# Substitutions in an antibody Fv modelled against UPF0434 protein C7450_105185

The target is UPF0434 protein C7450_105185, from Pseudomonadota.

Target sequence: MTNEPTSPANPASDEPSVAEGTRVDPKLLEILVCPLTKANLEYDAARQELISRPAKLAYPIRDGIPIMLPEEARSIE

Starting Fv, with heavy chain (HC) and light chain (LC) each numbered sequentially: VH: QVQLVQSGAEVKKPGASVKVSCKAFGYTSTLSGSHWVRQAPGQGLEWVGWIHLYDGKTRYAQKFQGRVTMTRDTSISTAYMELSRLRSDDTAVYYCARTDKGTSYNAFPYWGQGTMVTVSS VL: DIQMTQSPSSVSASVGDRVTIACQASQSVYSYLNWYQQRPGKAPQLLIYKASNLHSGVPSRFSGSGSGTDFTLTINSLQPEDFATYYCQQFFPLPATFGGGTKLEIK

Folding the sequences together gives this model.
Amino acid sequence: MTNEPTSPANPASDEPSVAEGTRVDPKLLEILVCPLTKANLEYDAARQELISRPAKLAYPIRDGIPIMLPEEARSIE
Amino acid sequence: QVQLVQSGAEVKKPGASVKVSCKAFGYTSTLSGSHWVRQAPGQGLEWVGWIHLYDGKTRYAQKFQGRVTMTRDTSISTAYMELSRLRSDDTAVYYCARTDKGTSYNAFPYWGQGTMVTVSS
Amino acid sequence: DIQMTQSPSSVSASVGDRVTIACQASQSVYSYLNWYQQRPGKAPQLLIYKASNLHSGVPSRFSGSGSGTDFTLTINSLQPEDFATYYCQQFFPLPATFGGGTKLEIK
Repeated sequence: MTNEPTSPANPASDEPSVAEGTRVDPKLLEILVCPLTKANLEYDAARQELISRPAKLAYPIRDGIPIMLPEEARSIE
Repeated sequence: QVQLVQSGAEVKKPGASVKVSCKAFGYTSTLSGSHWVRQAPGQGLEWVGWIHLYDGKTRYAQKFQGRVTMTRDTSISTAYMELSRLRSDDTAVYYCARTDKGTSYNAFPYWGQGTMVTVSS
Repeated sequence: DIQMTQSPSSVSASVGDRVTIACQASQSVYSYLNWYQQRPGKAPQLLIYKASNLHSGVPSRFSGSGSGTDFTLTINSLQPEDFATYYCQQFFPLPATFGGGTKLEIK
């Protein structure tokens, strides 16, 4: 008998089919801001990105780690 | 203004495949992806997966990995979902849905009318 | 996957009543919780996004509250068009998951 089979993602048993059981640390979502505008970021779960509307940039989240570098960000309209 | 129009109902035998289309009108968001959600008769909603319309990146729920393929044709603003090796418990209405930058990237303000897929012997 | 539990599964109410519907996540989804209304034979329609924000065009009698694991949809002064099934949905981690629904029926 195991207490794990219904366990959700964090702390990591059977994760969804997205890239490995890495999810962004929610504490980072509370403290991170756009490095260019200092505005709050919007989380996009499907793309795994943090969106800065004022900068028109989408910062990638790779393996649960936000990459807050404008040169790594996707330009958005 | 925004409208998602899906292909018509399908009746399939177990083991076959089905491909559902979803054409968008009036939709211009570059952040958008096409989500797919299904609903078995008398049951709730289940997320199947997502495809980004410009770069073709996909993410599928684990349950469908290996049986679902999502594609798109940007020239006609259309996303497709193909589900293979159908079984009777794939009988459901399949919805396409899209996000809008004005609400949230994780909520679905736009839905197609649904496509009934019936899998029966 | 995050399990979403709605209660009650159904409720009977009269026009003019106030109804609350609860949604509980198996883990914190923070504020990434949405509410949908689905009328018979129709696609779902977004009511509330990010726990408490009213979607454009939705009547103000609808409101959402909560964060973390416990969320509530409240409908004040029910109207005839409100008799439908209501779903909560989280999308903080992948995959997106939905509650089992709450059917609101006329008494």

All structures and binding effects described here, however plausible, are computed rather than measured.

## Round 1: LC F92L

Relative to the starting design, the first incumbent, LC F92L is predicted to weaken the association with the target. LC Phe92, in CDR-L3, rests against target Pro26, Leu29 and Tyr43, and its backbone hydrogen-bonds to that tyrosine. The leucine variant cannot be placed reliably, so poorer packing by the smaller side chain in this background is only a possible explanation. The starting design is retained.

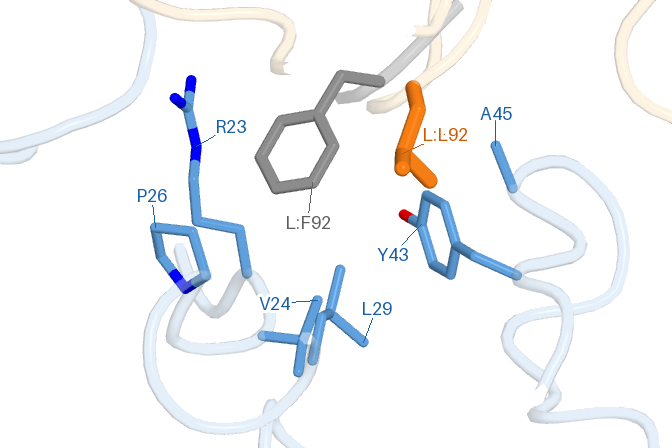
LC F92L overlaid on the earlier pose, with the old side chain gray, the new one orange, and target residues including Pro26, Leu29 and Tyr43 blue. Here and below, any dashes link polar atoms that lie close in one sampled model; only those that persist from model to model count as bonds in the text.

## Round 2: HC H35L

With HC H35L, predicted binding weakens. HC His35, in CDR-H1, only grazes target Ala46, and the variant yields no dependable model of the complex. So marginal a contact does not explain the loss, although the histidine may help support neighbouring binder loops. It stays in place.

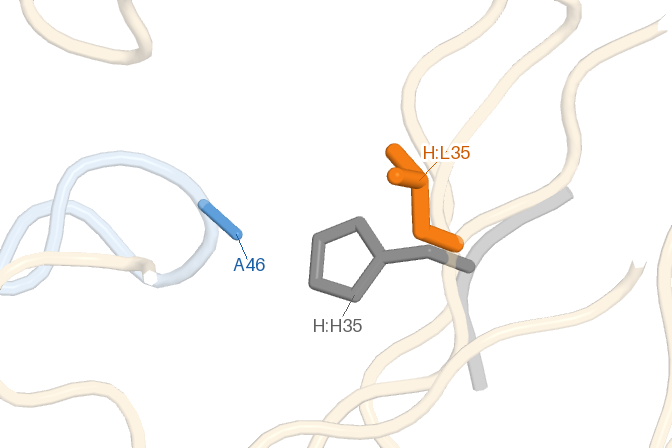
HC H35L overlaid on the earlier pose, beside target Ala46.

## Round 3: HC H52D

The HC H52D variant is set against the incumbent, and its computed binding is found to be far superior. HC His52, in CDR-H2, lies against target Arg47 and hydrogen-bonds to it, whereas aspartate forms a salt bridge. Pairing the positive guanidinium with a carboxylate, in place of a mostly neutral ring, probably drives the gain. The binder also repositions, adding a hydrogen bond from HC Arg59 to the backbone of target Arg47 and bringing LC Tyr32 against target Leu29. This variant becomes the incumbent.

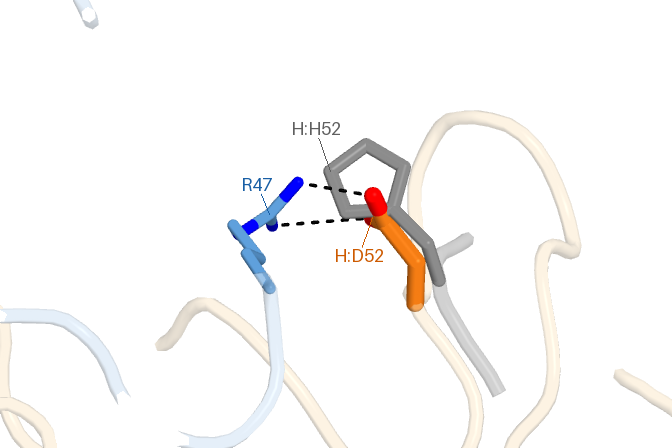
HC H52D beside target Arg47.

## Round 4: LC F92M

LC F92M is evaluated next, and the resulting Fv is predicted to bind about as tightly as the incumbent. LC Phe92 now covers target Val24, Pro26, Leu29 and Tyr43. Methionine keeps only the Pro26 packing and the backbone hydrogen bond to Tyr43. As the pose adjusts, target Arg53 gains packing from HC Lys101 but loses a hydrogen bond with HC Tyr105. The ring appears dispensable in this background, but methionine is not adopted.

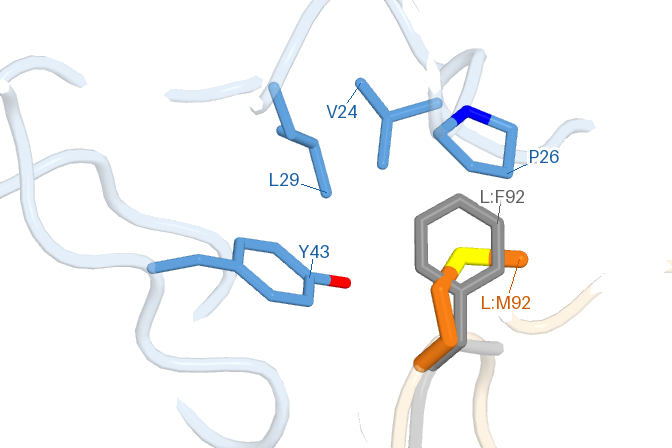
LC F92M near target Val24, Pro26, Leu29 and Tyr43, with the old binder overlaid on the new pose.

## Round 5: LC F92R and LC L94G

The binder with LC F92R and LC L94G is a far weaker predicted hit than the incumbent. Within CDR-L3, LC Phe92 covers a largely nonpolar patch, while LC Leu94 skims target Ala45, Ala46 and Gln48. No trustworthy binding mode emerges for the variant. Arginine may be costly to bury on that patch, and glycine may loosen the loop, but their effects cannot be separated. Both are discarded.

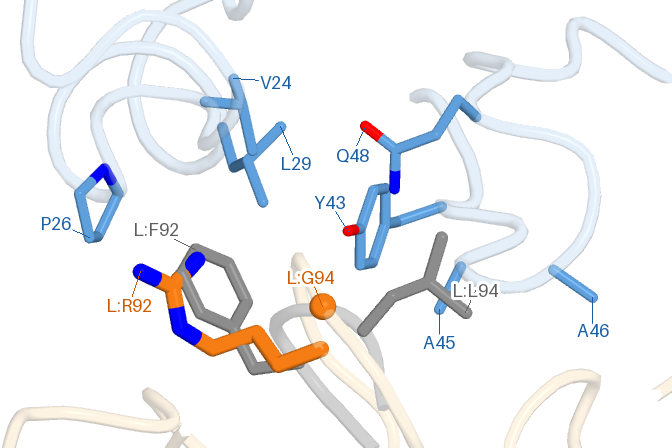
LC F92R and LC L94G overlaid on the earlier pose, near target Pro26, Leu29, Tyr43 and Ala46.

## Round 6: LC Y30S

For LC Y30S, the call is better predicted binding. LC Tyr30, in CDR-L1, leans on target Pro26, a helical residue. Serine only brushes target Pro26 and Glu30, and the binder settles differently. Reduced contact does not itself explain a gain, though removing the bulky ring may let the rest of the interface seat more comfortably. The substitution is carried forward alongside HC H52D.

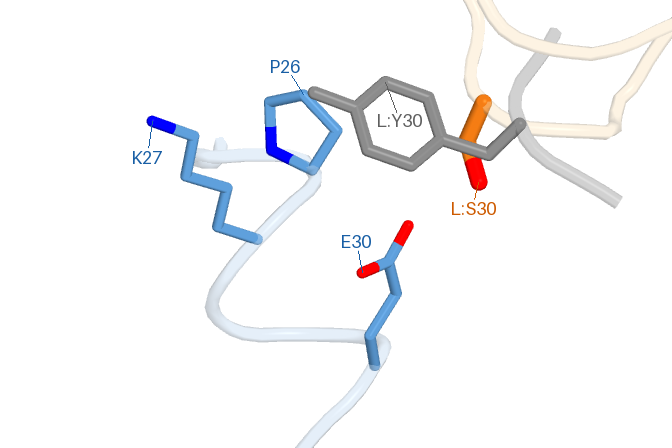
LC Y30S beside target Pro26, Lys27 and Glu30.

## Round 7: LC L94Y

Relative to the incumbent, LC L94Y leaves the modelled association essentially unaltered. Where leucine makes only glancing contacts, tyrosine lies along target Ala19, Glu20, Gly21 and Gln48 and forms a main-chain hydrogen bond with the Gly21 backbone. The backbone of LC Ser28 also bonds to target Arg23. The cost of ordering or desolvating this stretch of the target may offset these additions. Leucine is kept.

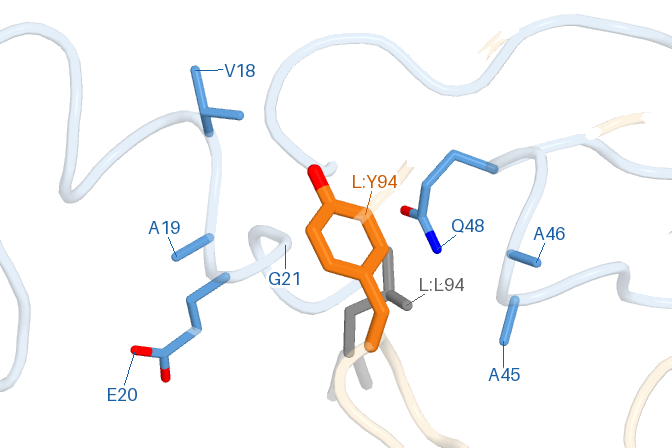
LC L94Y with target Ala19, Glu20, Gly21 and Gln48.

## Round 8: HC W50S and LC Y32L

With HC W50S and LC Y32L, predicted binding weakens sharply. HC Trp50, in CDR-H2, sits against target loop residues Ala46 and Arg47, and LC Tyr32, in CDR-L1, meets target strand residue Tyr43. The variant's placement is uncertain. Lost aromatic packing is a plausible cause, but neither substitution can be blamed individually, and neither is kept.

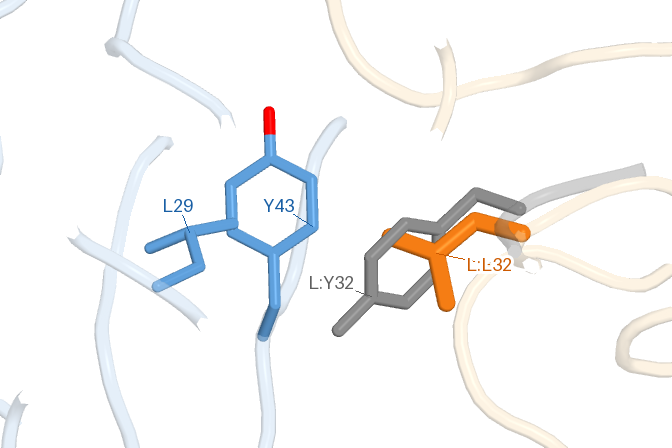
LC Y32L overlaid on the earlier pose, near target Leu29 and Tyr43.

## Round 9: HC W50Y

The HC W50Y variant is set against the incumbent, and its computed binding is practically indistinguishable. In an adjusted pose, tyrosine preserves the tryptophan's packing against target Ala46 but not against Arg47. A smaller aromatic ring over the alanine therefore seems sufficient. The incumbent keeps its tryptophan.

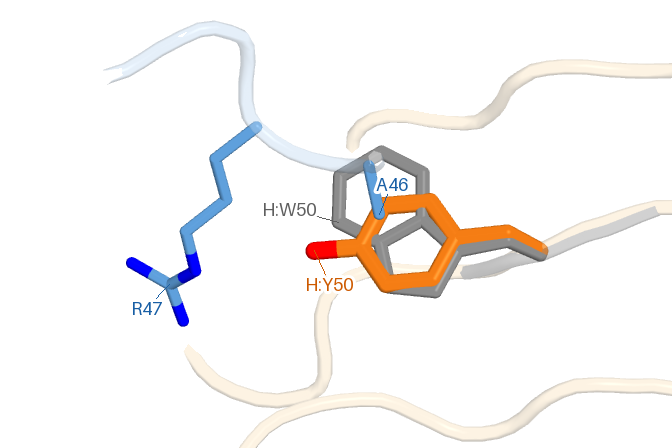
HC W50Y near target Ala46 and Arg47, with the old binder overlaid on the new pose.

## Round 10: HC G102S

HC G102S is evaluated, and the resulting Fv is expected to bind about as tightly as the incumbent. Although the pose moves, glycine and serine at this CDR-H3 position both make only faint contact with target Arg53. The interface edge apparently has room for a small polar side chain without benefiting from it. Glycine remains.

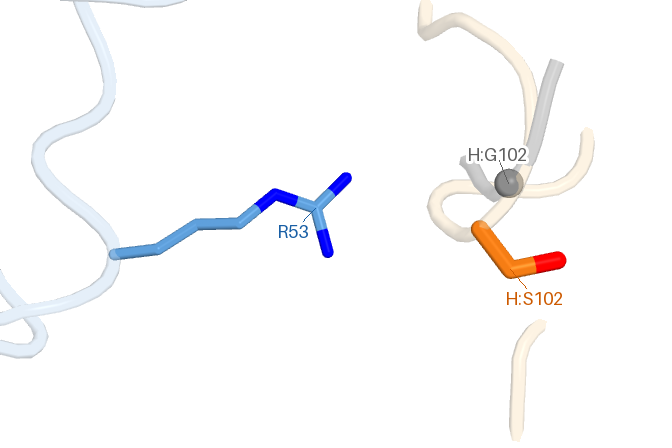
HC G102S beside target Arg53.

## Round 11: HC H35M and LC F91W

The binder with HC H35M and LC F91W is a much weaker predicted hit than the incumbent. HC Met35 lacks even the histidine's slight contact with target Ala46. In CDR-L3, LC Phe91 fits against target Ala45 and Ala46, whereas tryptophan retains only Ala46.

The binder moves, so that HC Ser104 hydrogen-bonds to target Glu42 and LC Phe92 meets target Arg23, but HC Asn106 loses its bond to the backbone of target Tyr43. The larger indole may disturb a close fit, although the loss of HC His35, unfavorable in round 2, could also be responsible. The pair is dropped.

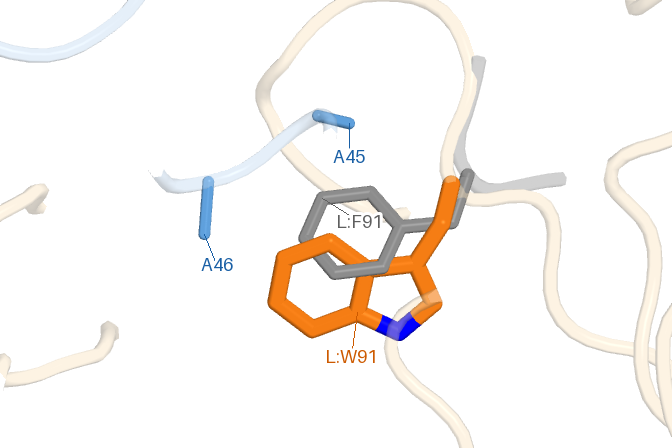
LC F91W beside target Ala45 and Ala46.

## Round 12: HC W50M and LC Y32P

For HC W50M with LC Y32P, the call is far worse predicted binding. The rings that meet target Ala46, Arg47 and Tyr43 are again removed together, and the complex cannot be modelled with confidence. Methionine lacks a flat aromatic face, and proline may distort CDR-L1, so either or both could contribute. The incumbent stands.

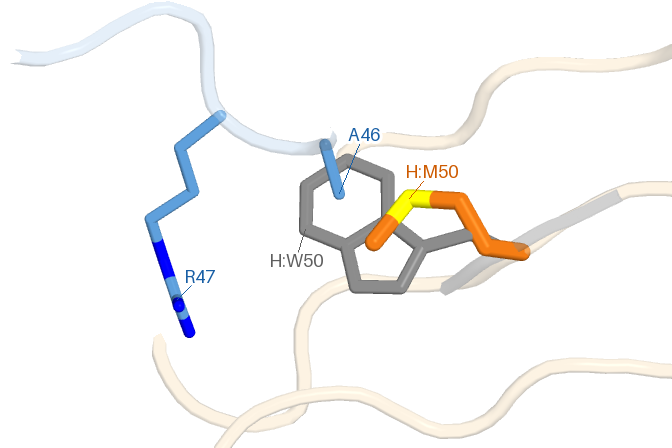
HC W50M overlaid on the earlier pose, near target Ala46 and Arg47.

## Round 13: HC N106R

Relative to the incumbent, HC N106R is predicted to weaken the association greatly. HC Asn106, in CDR-H3, hydrogen-bonds to the backbone of target Tyr43 and Ala45, while the arginine variant has no well-defined placement. A short amide suits close pairing with an exposed main chain, and a long, charged side chain probably cannot reproduce that geometry. Asparagine is retained.

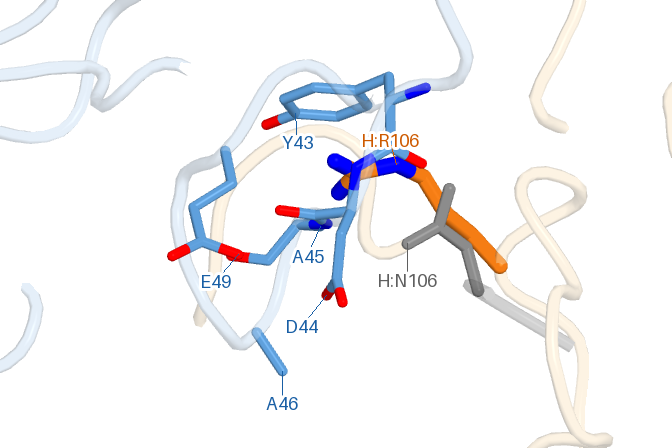
HC N106R overlaid on the earlier pose, near target Tyr43, Asp44 and Ala45.

## Round 14: LC S28T and LC Y32H

With LC S28T and LC Y32H, predicted binding holds steady. LC Thr28, like the serine it replaces in CDR-L1, scarcely reaches target Pro26. LC His32 maintains the packing against target Tyr43, and HC Arg59 gains contact with target Gln48. Both replacements seem to preserve the original roles, and neither is carried forward.

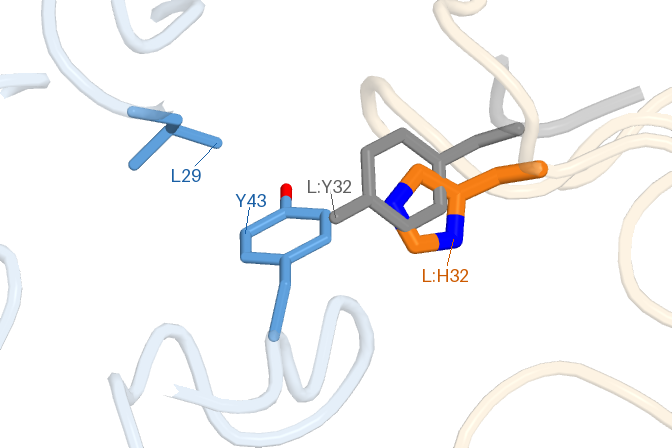
LC Y32H beside target Leu29 and Tyr43.

## Round 15: LC Y32N

The LC Y32N variant is set against the incumbent, and its computed binding is found to be about equal. Asparagine gives up most of the contact with target Tyr43. Meanwhile, HC Asp55 forms a salt bridge with target Arg47, and target Arg23 gains a hydrogen bond to the LC Ser28 backbone and packing from LC Phe92. Either these compensate or the ring contributes little. Tyrosine stays.

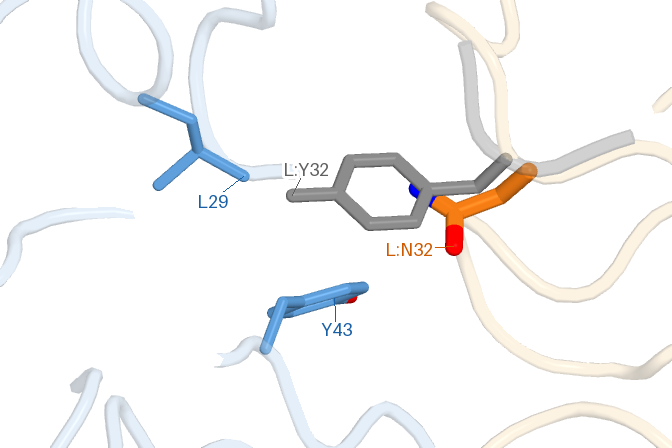
LC Y32N beside target Leu29 and Tyr43.

## Round 16: HC T103I and LC F92L

HC T103I and LC F92L are evaluated together, and the resulting Fv is predicted to bind more tightly than the incumbent. HC position 103, in CDR-H3, makes no persistent target contact with either side chain. LC Leu92 keeps the packing against target Pro26 and Leu29 and the backbone hydrogen bond to Tyr43, but no longer packs against Val24 or Tyr43. HC Asp55 gains a salt bridge with target Arg47, and LC Ser30 a hydrogen bond to target Glu30.

LC F92L alone is unfavorable in round 1, so the difference may reflect the intervening substitutions, an indirect effect of isoleucine, or both. The pair enters the incumbent.

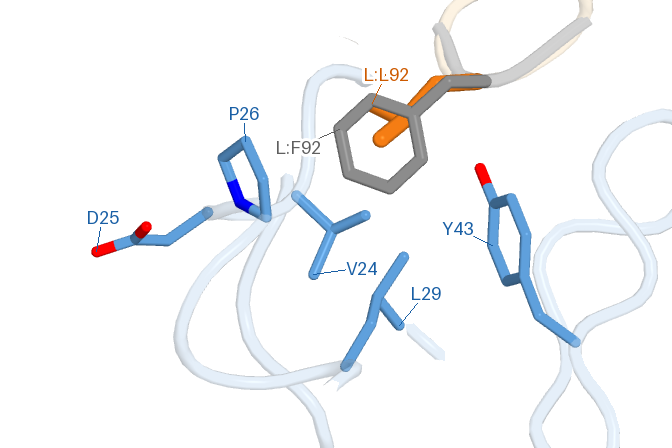
LC F92L with target Val24, Pro26, Leu29 and Tyr43.

## Round 17: HC D52F

The binder with HC D52F is a far weaker predicted hit than the incumbent. HC Asp52 lies against target Arg47 and forms a salt bridge with it. Phenylalanine removes the charge and adds bulk, and no reliable pose results. Together with round 3, this suggests that the site favors a compact acidic residue. Aspartate is kept.

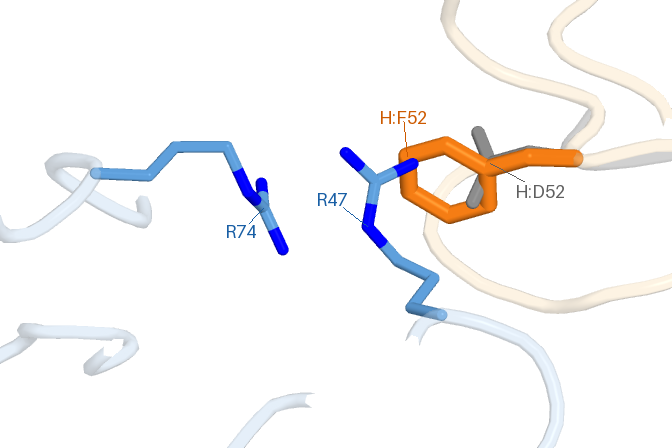
HC D52F overlaid on the earlier pose, near target Arg47 and Arg74.

## Final design and target preferences

The highest-ranked variant is that of round 16, carrying HC H52D, HC T103I, LC Y30S and LC F92L. Its predicted binding is far better than that of the starting Fv, and its interface is modelled with confidence.

Final sequence: VH: QVQLVQSGAEVKKPGASVKVSCKAFGYTSTLSGSHWVRQAPGQGLEWVGWIDLYDGKTRYAQKFQGRVTMTRDTSISTAYMELSRLRSDDTAVYYCARTDKGISYNAFPYWGQGTMVTVSS VL: DIQMTQSPSSVSASVGDRVTIACQASQSVSSYLNWYQQRPGKAPQLLIYKASNLHSGVPSRFSGSGSGTDFTLTINSLQPEDFATYYCQQFLPLPATFGGGTKLEIK

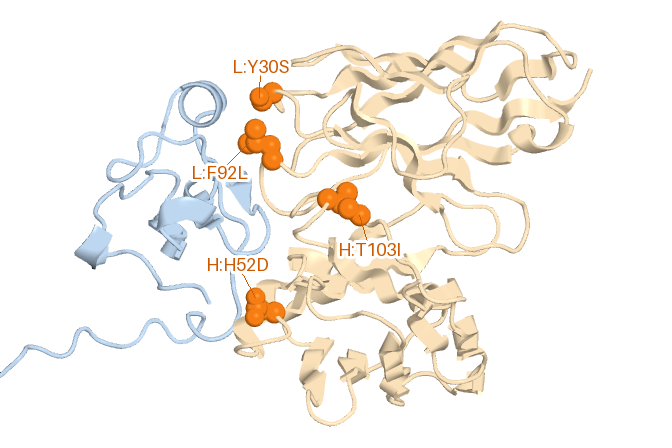
The final complex, with the target pale blue, the binder pale orange, and side chains that differ from the start as orange spheres.

The predictions favor acidic partners for target Arg47, chiefly HC Asp52, joined by HC Asp55. Around target Ala45 and Ala46 they favor aromatic cover from LC Phe91 and from tryptophan or tyrosine at HC 50. The target backbone is engaged by the short amide of HC Asn106 and by HC Arg59. In the final model, HC Tyr105 also lies across target Glu42, Asp44 and Ile51, and HC Lys101 pairs with target Glu77, although neither binder position is varied.

Near target Pro26 and Leu29, the predictions favor a small polar residue at LC 30 and a nonpolar one at LC 92, where the best choice appears to depend on the surrounding sequence. LC 32 tolerates histidine or asparagine, and the added contacts of tyrosine at LC 94 bring no computed advantage.

The predictions disfavor a bulky nonpolar residue at HC 52, a long charged one at HC 106, and the tested replacements of HC His35, whether leucine alone or methionine with LC F91W. They also argue against removing the rings at HC 50 and LC 32 together, and against combining arginine at LC 92 with glycine at LC 94.